# Editing a minibinder against a tail assembly chaperone protein

Target, tail assembly chaperone protein: MKEMMKELKVGNKVYPICFNLNVMEIIQEKYGTLQNWMNSIDKKTKNKNGETSEPDVTALKFGFAEMINEAIDIQNEKNEIKQEPVTLKQVGRIITEIGFTEMTGILTNTINESTQSVEKN

Starting minibinder: NKAKDDDLTEEDKKELNKLMDKADKASKKDFKSPKEVEKAIKDLQKEFNKVIKKAKKNSKGGLSYEFAMFYTRLNFKLVKLLLQLYYLKLKAQQ

Folding the sequences together gives this model.
């Protein structure tokens, strides 16, 4: 399986991002299953204003951070100049700068490309 | 920068909510093959694009905040499907 890496530009900085078995394992360790992870993010809440979708920002930031940091690790193995891993706070600032909507699209697209890199369905 | 526009008609919101219900049901379905999941994803994306094209026509302008919320909700459902697809492809690869 070939690892697919994308680049995320945030101002002057570029962050690599990918989704692979290492990312899946780390998410599974924290949430039990990948479906549990997504159910935490895709959570519908009911309040006095009616039903609403209120994502768990912690779960979203965790998965996004792990996808970036795995890609950084892969990149660092090939480069002399090392990029530092991102923290959850830095991921929060990245999401604030690019916007929540763009972030969710990047998440979807990165995982989608990973499914297409798997050898022959 | 957010262009505030509450231009989704009640009809368009109703259609988008029906699509979200369809996407939710699909995301919970236990598919047996990668091709079935790929088709479900493709069909949902096509339906979303159709509704959004219609909504843009009705709004006389851009869709911003409400579109972003439905787009985000759809993406979460698609990720659930994509994760099932990933698993099925890995399983078939052995």
């Amino acid at each position: 399986m070939k690892e697919m890496m994308k680049e995320l530009k945030v101002g002057n900085k570029v962050y690599p991002i990918c989704f692979n078995l290492n990312v899946m394992e780390i998410i599974q360790e924290k949430y039990g299953t990948l479906q549990n992870w997504m159910n935490s993010i895709d959570k519908k809440t009911k309040n006095k204003n009616g039903e609403t979708s209120e994502p768990d920002v912690t779960a979203l930031k965790f998965g996004f951070a792990e996808m970036i940091n795995e890609a950084i690790d892969i990149q660092n193995e090939k480069n002399e100049i090392k990029q530092e891993p991102v923290t959850l706070k830095q991921v929060g600032r990245i999401i604030t700068e690019i916007g929540f909507t763009e972030m969710t699209g990047i998440l979807t697209n990165t995982i989608n490309e990973s499914t297409q890199s798997v050898e022959k369905n | 920068n957010k262009a505030k526009d509450d231009d989704l008609t009640e009809e368009d919101k109703k259609e988008l909510n029906k699509l979200m219900d369809k996407a939710d049901k699909a995301s919970k379905k236990d598919f047996k093959s990668p091709k079935e999941v790929e088709k479900a994803i493709k069909d949902l994306q096509k339906e979303f694009n159709k509704v959004i094209k219609k909504a843009k026509k009705n709004s006389k302008g851009g869709l911003s905040y409400e579109f972003a919320m439905f787009y985000t909700r759809l993406n979460f459902k698609l990720v659930k499907l994509l994760l099932q697809l990933y698993y099925l492809k890995l399983k078939a690869q052995q």

All structures and changes in binding described here come from prediction, not from measurement.

## Round 1: Ser59

Alanine in place of the binder's Ser59 is predicted to be tolerated, with no real gain or loss. Neither side chain makes steady contact with the target from this loop. The starting design remains the reference, the best design so far, against which each new edit is judged.

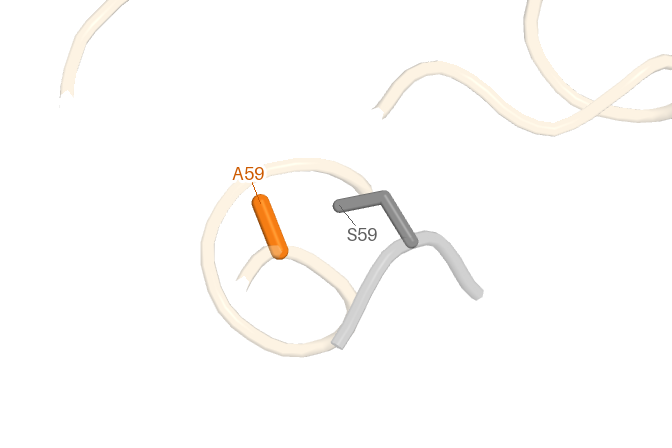
Alanine in place of Ser59, with no target residue near enough to draw; close-ups show old side chains gray, new ones orange and target residues blue. These views use one predicted model apiece and draw its polar contacts as dashes; the text follows the consensus of the predictions, so the two can differ.

## Round 2: Lys89

Glutamate in place of Lys89 is predicted to be severely damaging. The lysine, on the binder's third helix, hydrogen-bonds to the backbone of target Thr115 and rests against Val118. Glutamate keeps neither contact and the pose shifts, plausibly because a carboxylate cannot donate that hydrogen bond. The edit is dropped.

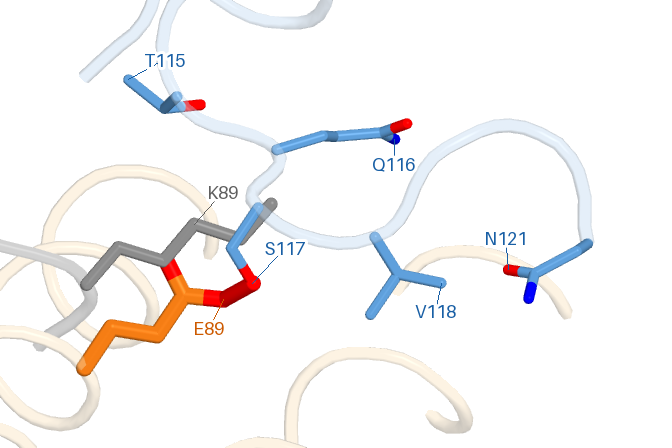
Glutamate in place of Lys89, near target Thr115, Ser117 and Val118.

## Round 3: Tyr71, Lys80, Leu82 and Tyr86

Asparagine in place of Tyr71, histidine in place of Lys80, phenylalanine in place of Leu82 and glutamine in place of Tyr86 make a far poorer predicted binder, with no reliable pose. All the original residues touch the target, Tyr86 lying across its Phe19, Met24, Ser114, Thr115 and Val118. No single edit can be blamed, and none is kept.

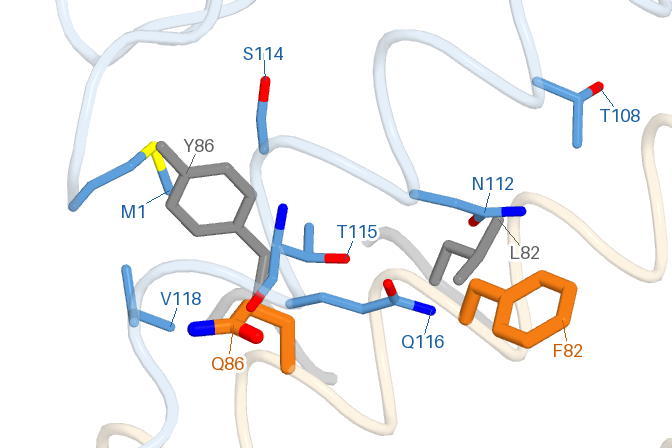
Glutamine in place of Tyr86 and phenylalanine in place of Leu82, near target Thr108, Asn112 and Thr115.

## Round 4: Asn75, Lys80, Tyr86 and Gln93

Aspartate in place of Asn75, proline in place of Lys80, arginine in place of Tyr86 and methionine in place of Gln93 are predicted to destabilize the complex greatly. The placement of the binder becomes uncertain. Proline may disrupt the third helix and arginine may suit Tyr86's largely nonpolar surroundings badly, but their effects cannot be separated. The reference stands.

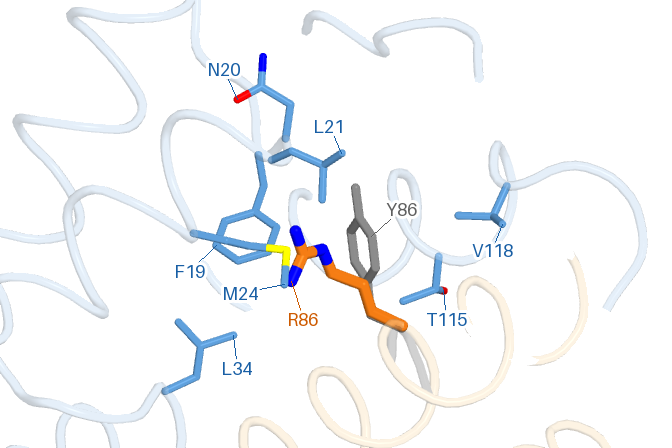
Arginine in place of Tyr86, laid onto the earlier design's pose, near target Phe19, Met24 and Val118.

## Round 5: Leu78

With alanine in place of Leu78, predicted binding is essentially unchanged. Both side chains only graze target Thr108, so the leucine's bulk seems to add little to the interface. The reference keeps leucine.

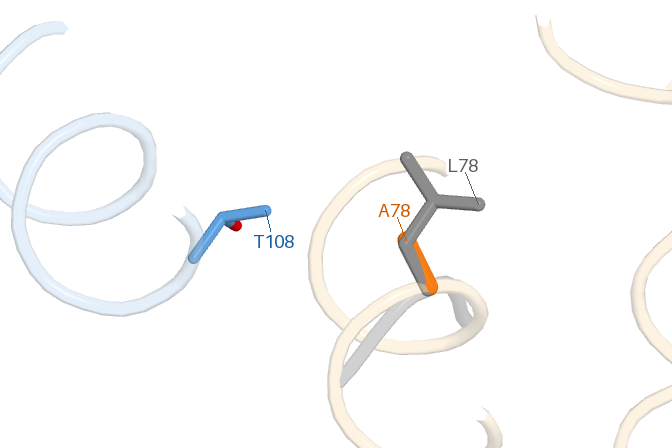
Alanine in place of Leu78, beside target Thr108.

## Round 6: Glu38, Phe76, Leu82 and Tyr86

Aspartate in place of Glu38, tyrosine in place of Phe76, methionine in place of Leu82 and glutamate in place of Tyr86 are together predicted to be very damaging. No dependable pose emerges. The binder's Glu38 has no steady target contact, while its Phe76 nestles among target Met38, Ile41, Asp42, Pro55 and Thr104. Burying a hydroxyl there, or a charge at position 86, could be costly. The set is discarded.

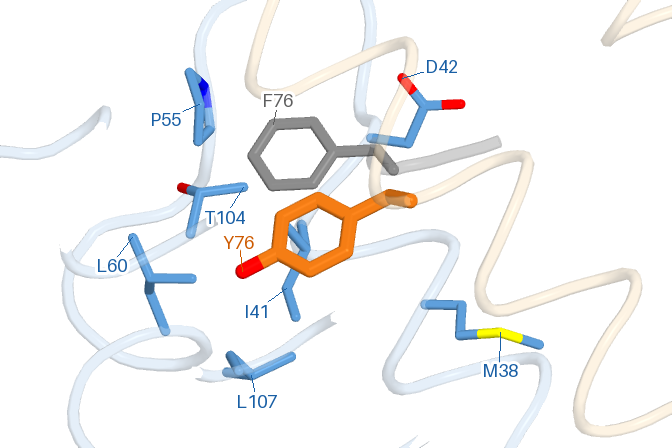
Tyrosine in place of Phe76, among target Met38, Ile41, Asp42 and Pro55.

## Round 7: Leu83

Isoleucine in place of Leu83 is predicted to be neutral. Leucine touches target Phe19, Leu34, Trp37 and Ile111, while isoleucine retains only Leu34. Staying hydrophobic may matter more here than exact shape. The reference is unchanged.

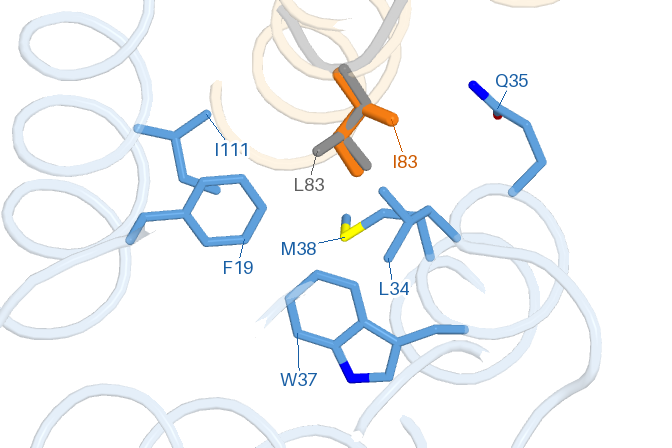
Isoleucine in place of Leu83, near target Phe19, Leu34, Trp37 and Ile111.

## Round 8: Tyr87

Glutamine in place of Tyr87 is predicted to be advantageous. Tyrosine has no lasting target contact, whereas glutamine settles against target Leu34. The binder's Leu83 also reaches target Met38, and its Tyr86 hydrogen-bonds to the backbone of target Leu21. The slimmer side chain may let the helix seat better. This design becomes the reference.

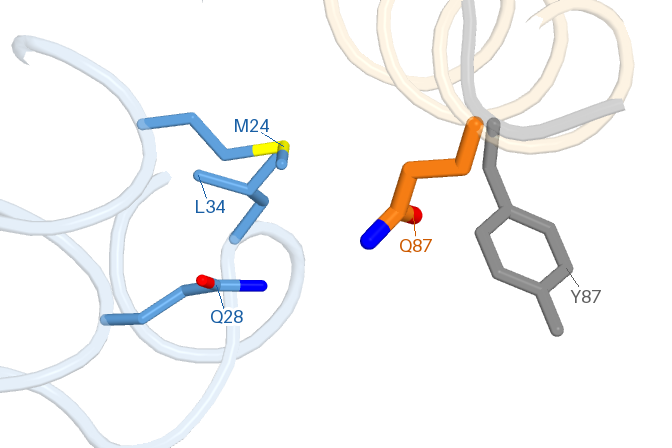
Glutamine in place of Tyr87, near target Met24, Gln28 and Leu34.

## Round 9: Gln87

Arginine in place of Gln87 gives a poorer predicted binder. The contact with target Leu34 disappears, as does that between the binder's Leu82 and target Thr108. A long, charged side chain seems ill suited beside the target's leucine, and glutamine stays.

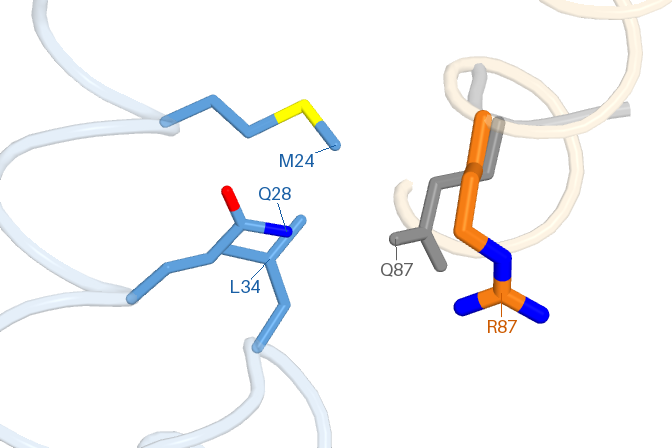
Arginine in place of Gln87, near target Met24, Gln28 and Leu34.

## Round 10: Leu82, Leu85, Tyr86 and Gln87

Glutamine in place of both Leu82 and Leu85, phenylalanine in place of Tyr86 and tyrosine in place of Gln87 are predicted to destabilize the complex severely. The pose moves, and the glutamines lose the leucines' packing against target Thr115. Phenylalanine, lacking a hydroxyl, gives up the bond to target Leu21 and touches only Thr115 and Val118. Any of the edits could contribute, and none carries forward.

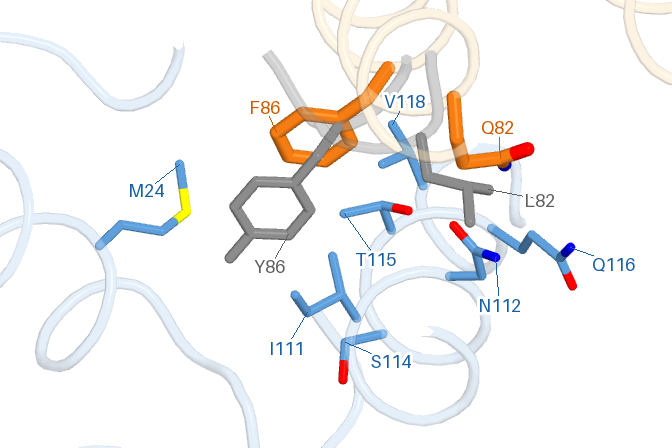
Phenylalanine in place of Tyr86 and glutamine in place of Leu82, near target Asn112, Thr115 and Val118.

## Round 11: Lys80, Gln87, Lys89 and Gln93

Aspartate in place of Lys80, methionine in place of both Gln87 and Lys89, and glutamate in place of Gln93 yield a much poorer predicted binder. Lys80's salt bridge to target Asp42 goes, along with Lys89's hydrogen bond to target Thr115 and Gln93's contact with target Val118. Charge repulsion at position 80 is one possible cause among several. The reference holds.

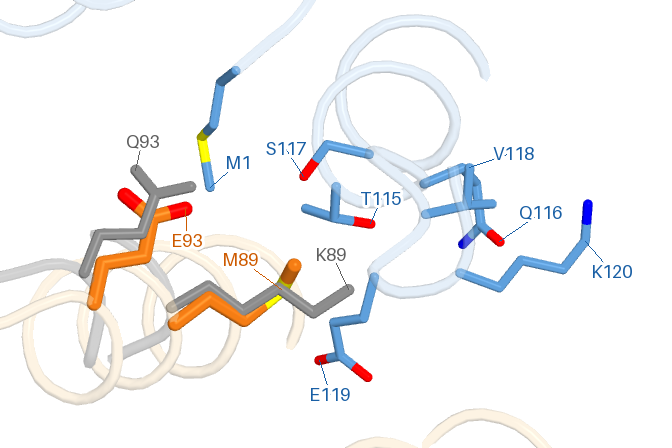
Methionine in place of Lys89 and glutamate in place of Gln93, near target Thr115 and Val118.

## Round 12: Lys80

Glutamate in place of Lys80 is predicted to be highly damaging. Lysine hydrogen-bonds to target Asn39 and pairs with Asp42, but glutamate merely leans on target Met38. The binder's Lys77 loses its own salt bridge to Asp42 too. Setting one acid beside another is the likely problem, and lysine stays.

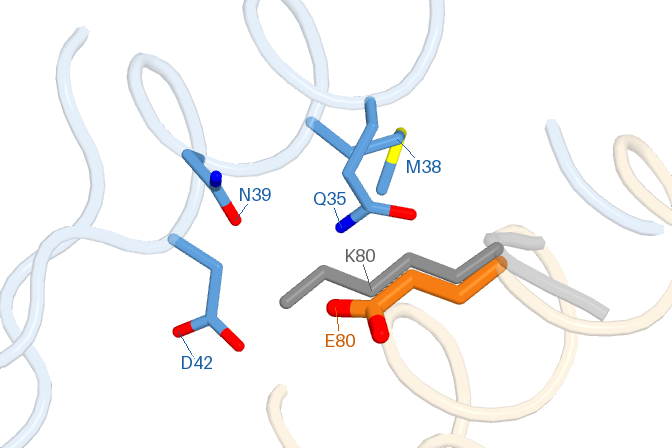
Glutamate in place of Lys80, near target Met38, Asn39 and Asp42.

## Round 13: Asn75

Leucine in place of Asn75 is predicted to be tolerated, without clear benefit. It trades a hydrogen bond to target Thr108 for packing against Thr104 and Thr108. Threonine offers both a hydroxyl and a methyl group, which may explain why either partner serves. Asparagine remains.

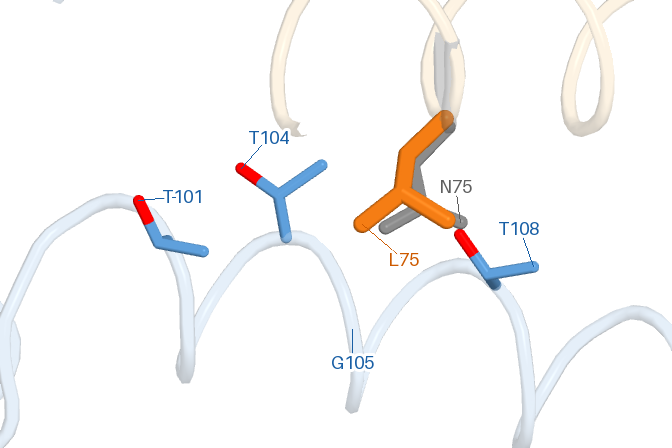
Leucine in place of Asn75, near target Thr104 and Thr108.

## Round 14: Ala68

Serine in place of Ala68 is predicted to stabilize the complex. Alanine only brushes target Thr101, while serine hydrogen-bonds to it, probably helping to anchor this end of the third helix. The binder's Tyr65 also gains a hydrogen bond to target Glu54, and its Arg73 a salt bridge to target Asp42. This is the new reference.

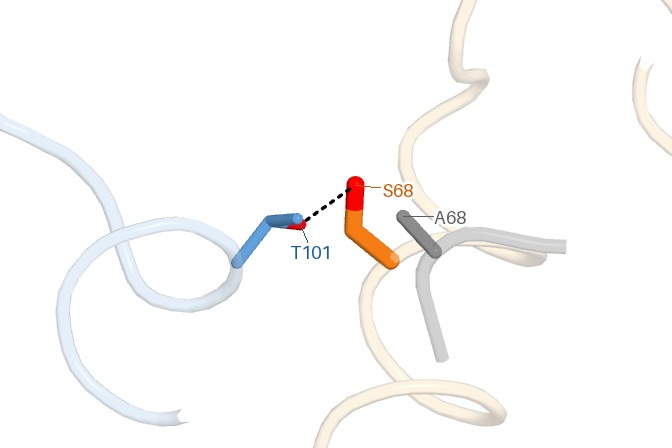
Serine in place of Ala68, beside target Thr101.

## Round 15: Lys80

Asparagine in place of Lys80 makes a poorer predicted binder. It touches target Met38 but loses the bonds to Asn39 and Asp42. The setback is smaller than with glutamate, though against a different reference, suggesting that removing the positive charge hurts and reversing it hurts more. Lysine is retained.

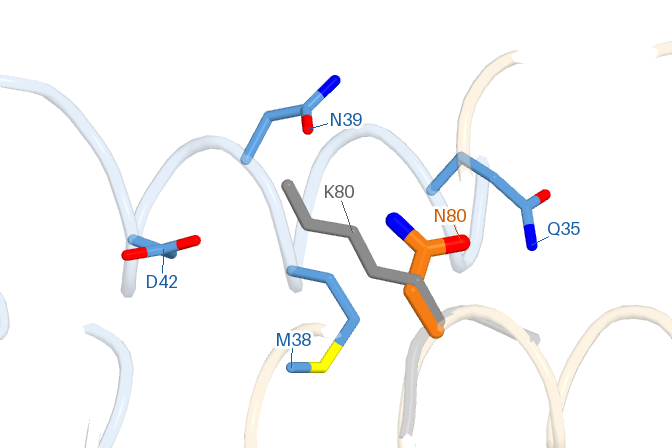
Asparagine in place of Lys80, near target Met38, Asn39 and Asp42.

## Round 16: Gln87

Tyrosine in place of Gln87 is predicted to destabilize the complex sharply. Restoring the starting residue forfeits the contact with target Leu34, and the distant bonds from the binder's Tyr65 and Arg73 to target Glu54 and Asp42 vanish. As with arginine, a large side chain here may unsettle the whole helix. Glutamine stays.

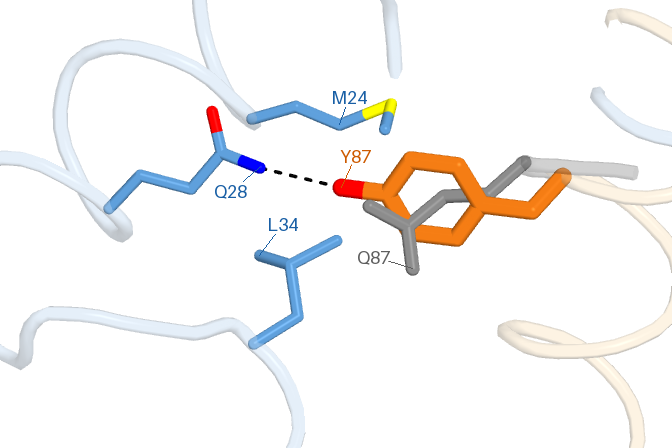
Tyrosine in place of Gln87, near target Met24, Gln28 and Leu34.

## Round 17: Ser59, Phe76, Val79 and Leu83

Alanine in place of Ser59, leucine in place of Phe76, threonine in place of Val79 and isoleucine in place of Leu83 produce a better predicted binder. Leu76 keeps the ring's contacts with target Met38, Ile41, Asp42 and Thr104. Thr79, shaped like valine, still touches target Met38 and adds a hydrogen bond to Thr108. The edits at 59 and 83 were each neutral earlier, which hints at 76 or 79, but neither is tested alone. All four enter the reference.

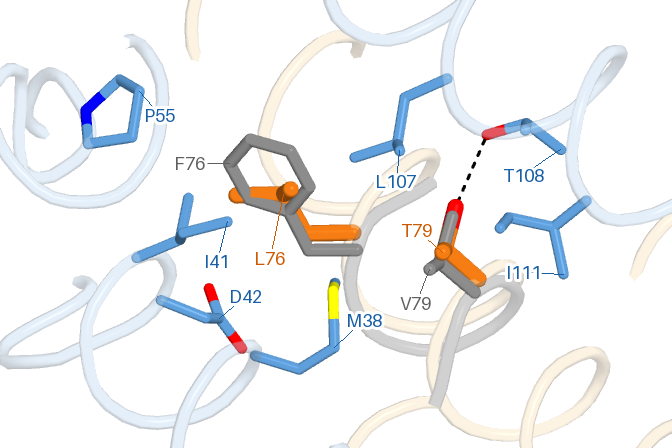
Leucine in place of Phe76 and threonine in place of Val79, near target Met38, Ile41 and Thr108.

## Round 18: Ile83

Arginine in place of Ile83 is predicted to be severely damaging, leaving no trustworthy pose. Isoleucine sits against target Leu34, Trp37 and Met38, a greasy patch that probably cannot accommodate a bulky, charged group. The edit is dropped.

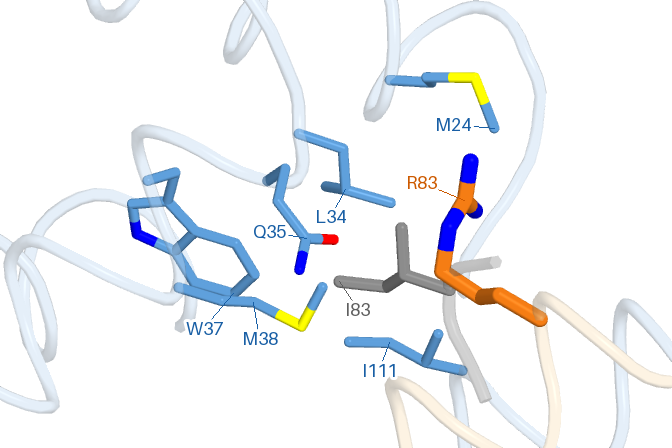
Arginine in place of Ile83, near target Leu34, Trp37 and Met38.

## Round 19: Thr72

With leucine in place of Thr72, the design is a poorer predicted binder. Leucine preserves the packing against target Pro55, Phe100 and Thr104, but cannot make threonine's hydrogen bonds to Thr101. The binder's Asn75 also loses its bonds to target Thr101 and Thr104, so the hydroxyl appears to support a small polar network. Threonine stays.

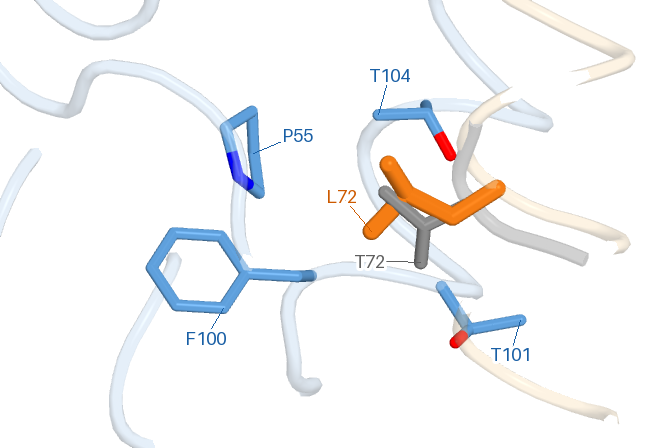
Leucine in place of Thr72, near target Pro55, Phe100, Thr101 and Thr104.

## What this target wants from a binder

The best design is the one from round 17, a far better predicted binder than the start, with a confidently modelled interface. It carries Ala59, Ser68, Leu76, Thr79, Ile83 and Gln87.

Final sequence: NKAKDDDLTEEDKKELNKLMDKADKASKKDFKSPKEVEKAIKDLQKEFNKVIKKAKKNAKGGLSYEFSMFYTRLNLKLTKLLIQLYQLKLKAQQ

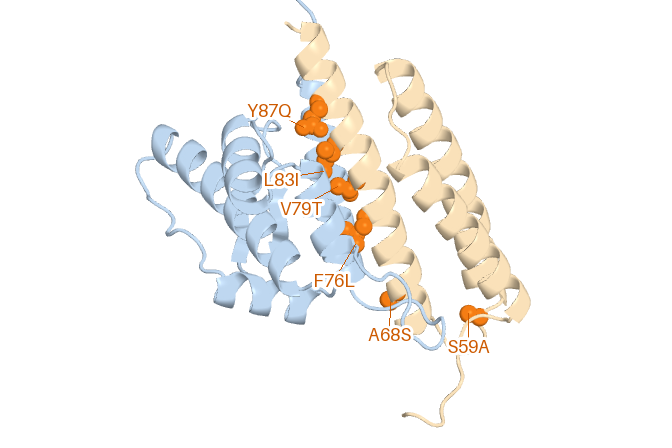
The final complex, with the target pale blue, the binder pale orange and side chains that differ from the start as orange spheres.

The binder's third helix carries most of the interface. Near its beginning, the predictions favor small hydroxyl-bearing residues, Ser68 and Thr72, facing target Thr101. Thr79 similarly pairs with target Thr108, although its own contribution is not isolated, and position 75 accepts asparagine or leucine.

In the middle, the predictions favor hydrophobic side chains at 76 and 83 against the target's patch of Leu34, Trp37, Met38 and Ile41. They also favor positive charge around target Asp42, supplied by Lys80 alongside the unedited Arg73 and Lys77.

Toward the far end, they favor glutamine at 87 beside target Leu34 and lysine at 89 for the backbone of target Thr115. Tyr86 looks worth preserving for its broad packing, though it is only ever replaced together with other residues.

The changes predicted to be damaging, and so best avoided, are acids at 80 or 89, loss of the charge at 80, arginine at 83, tyrosine or arginine at 87, and leucine at 72.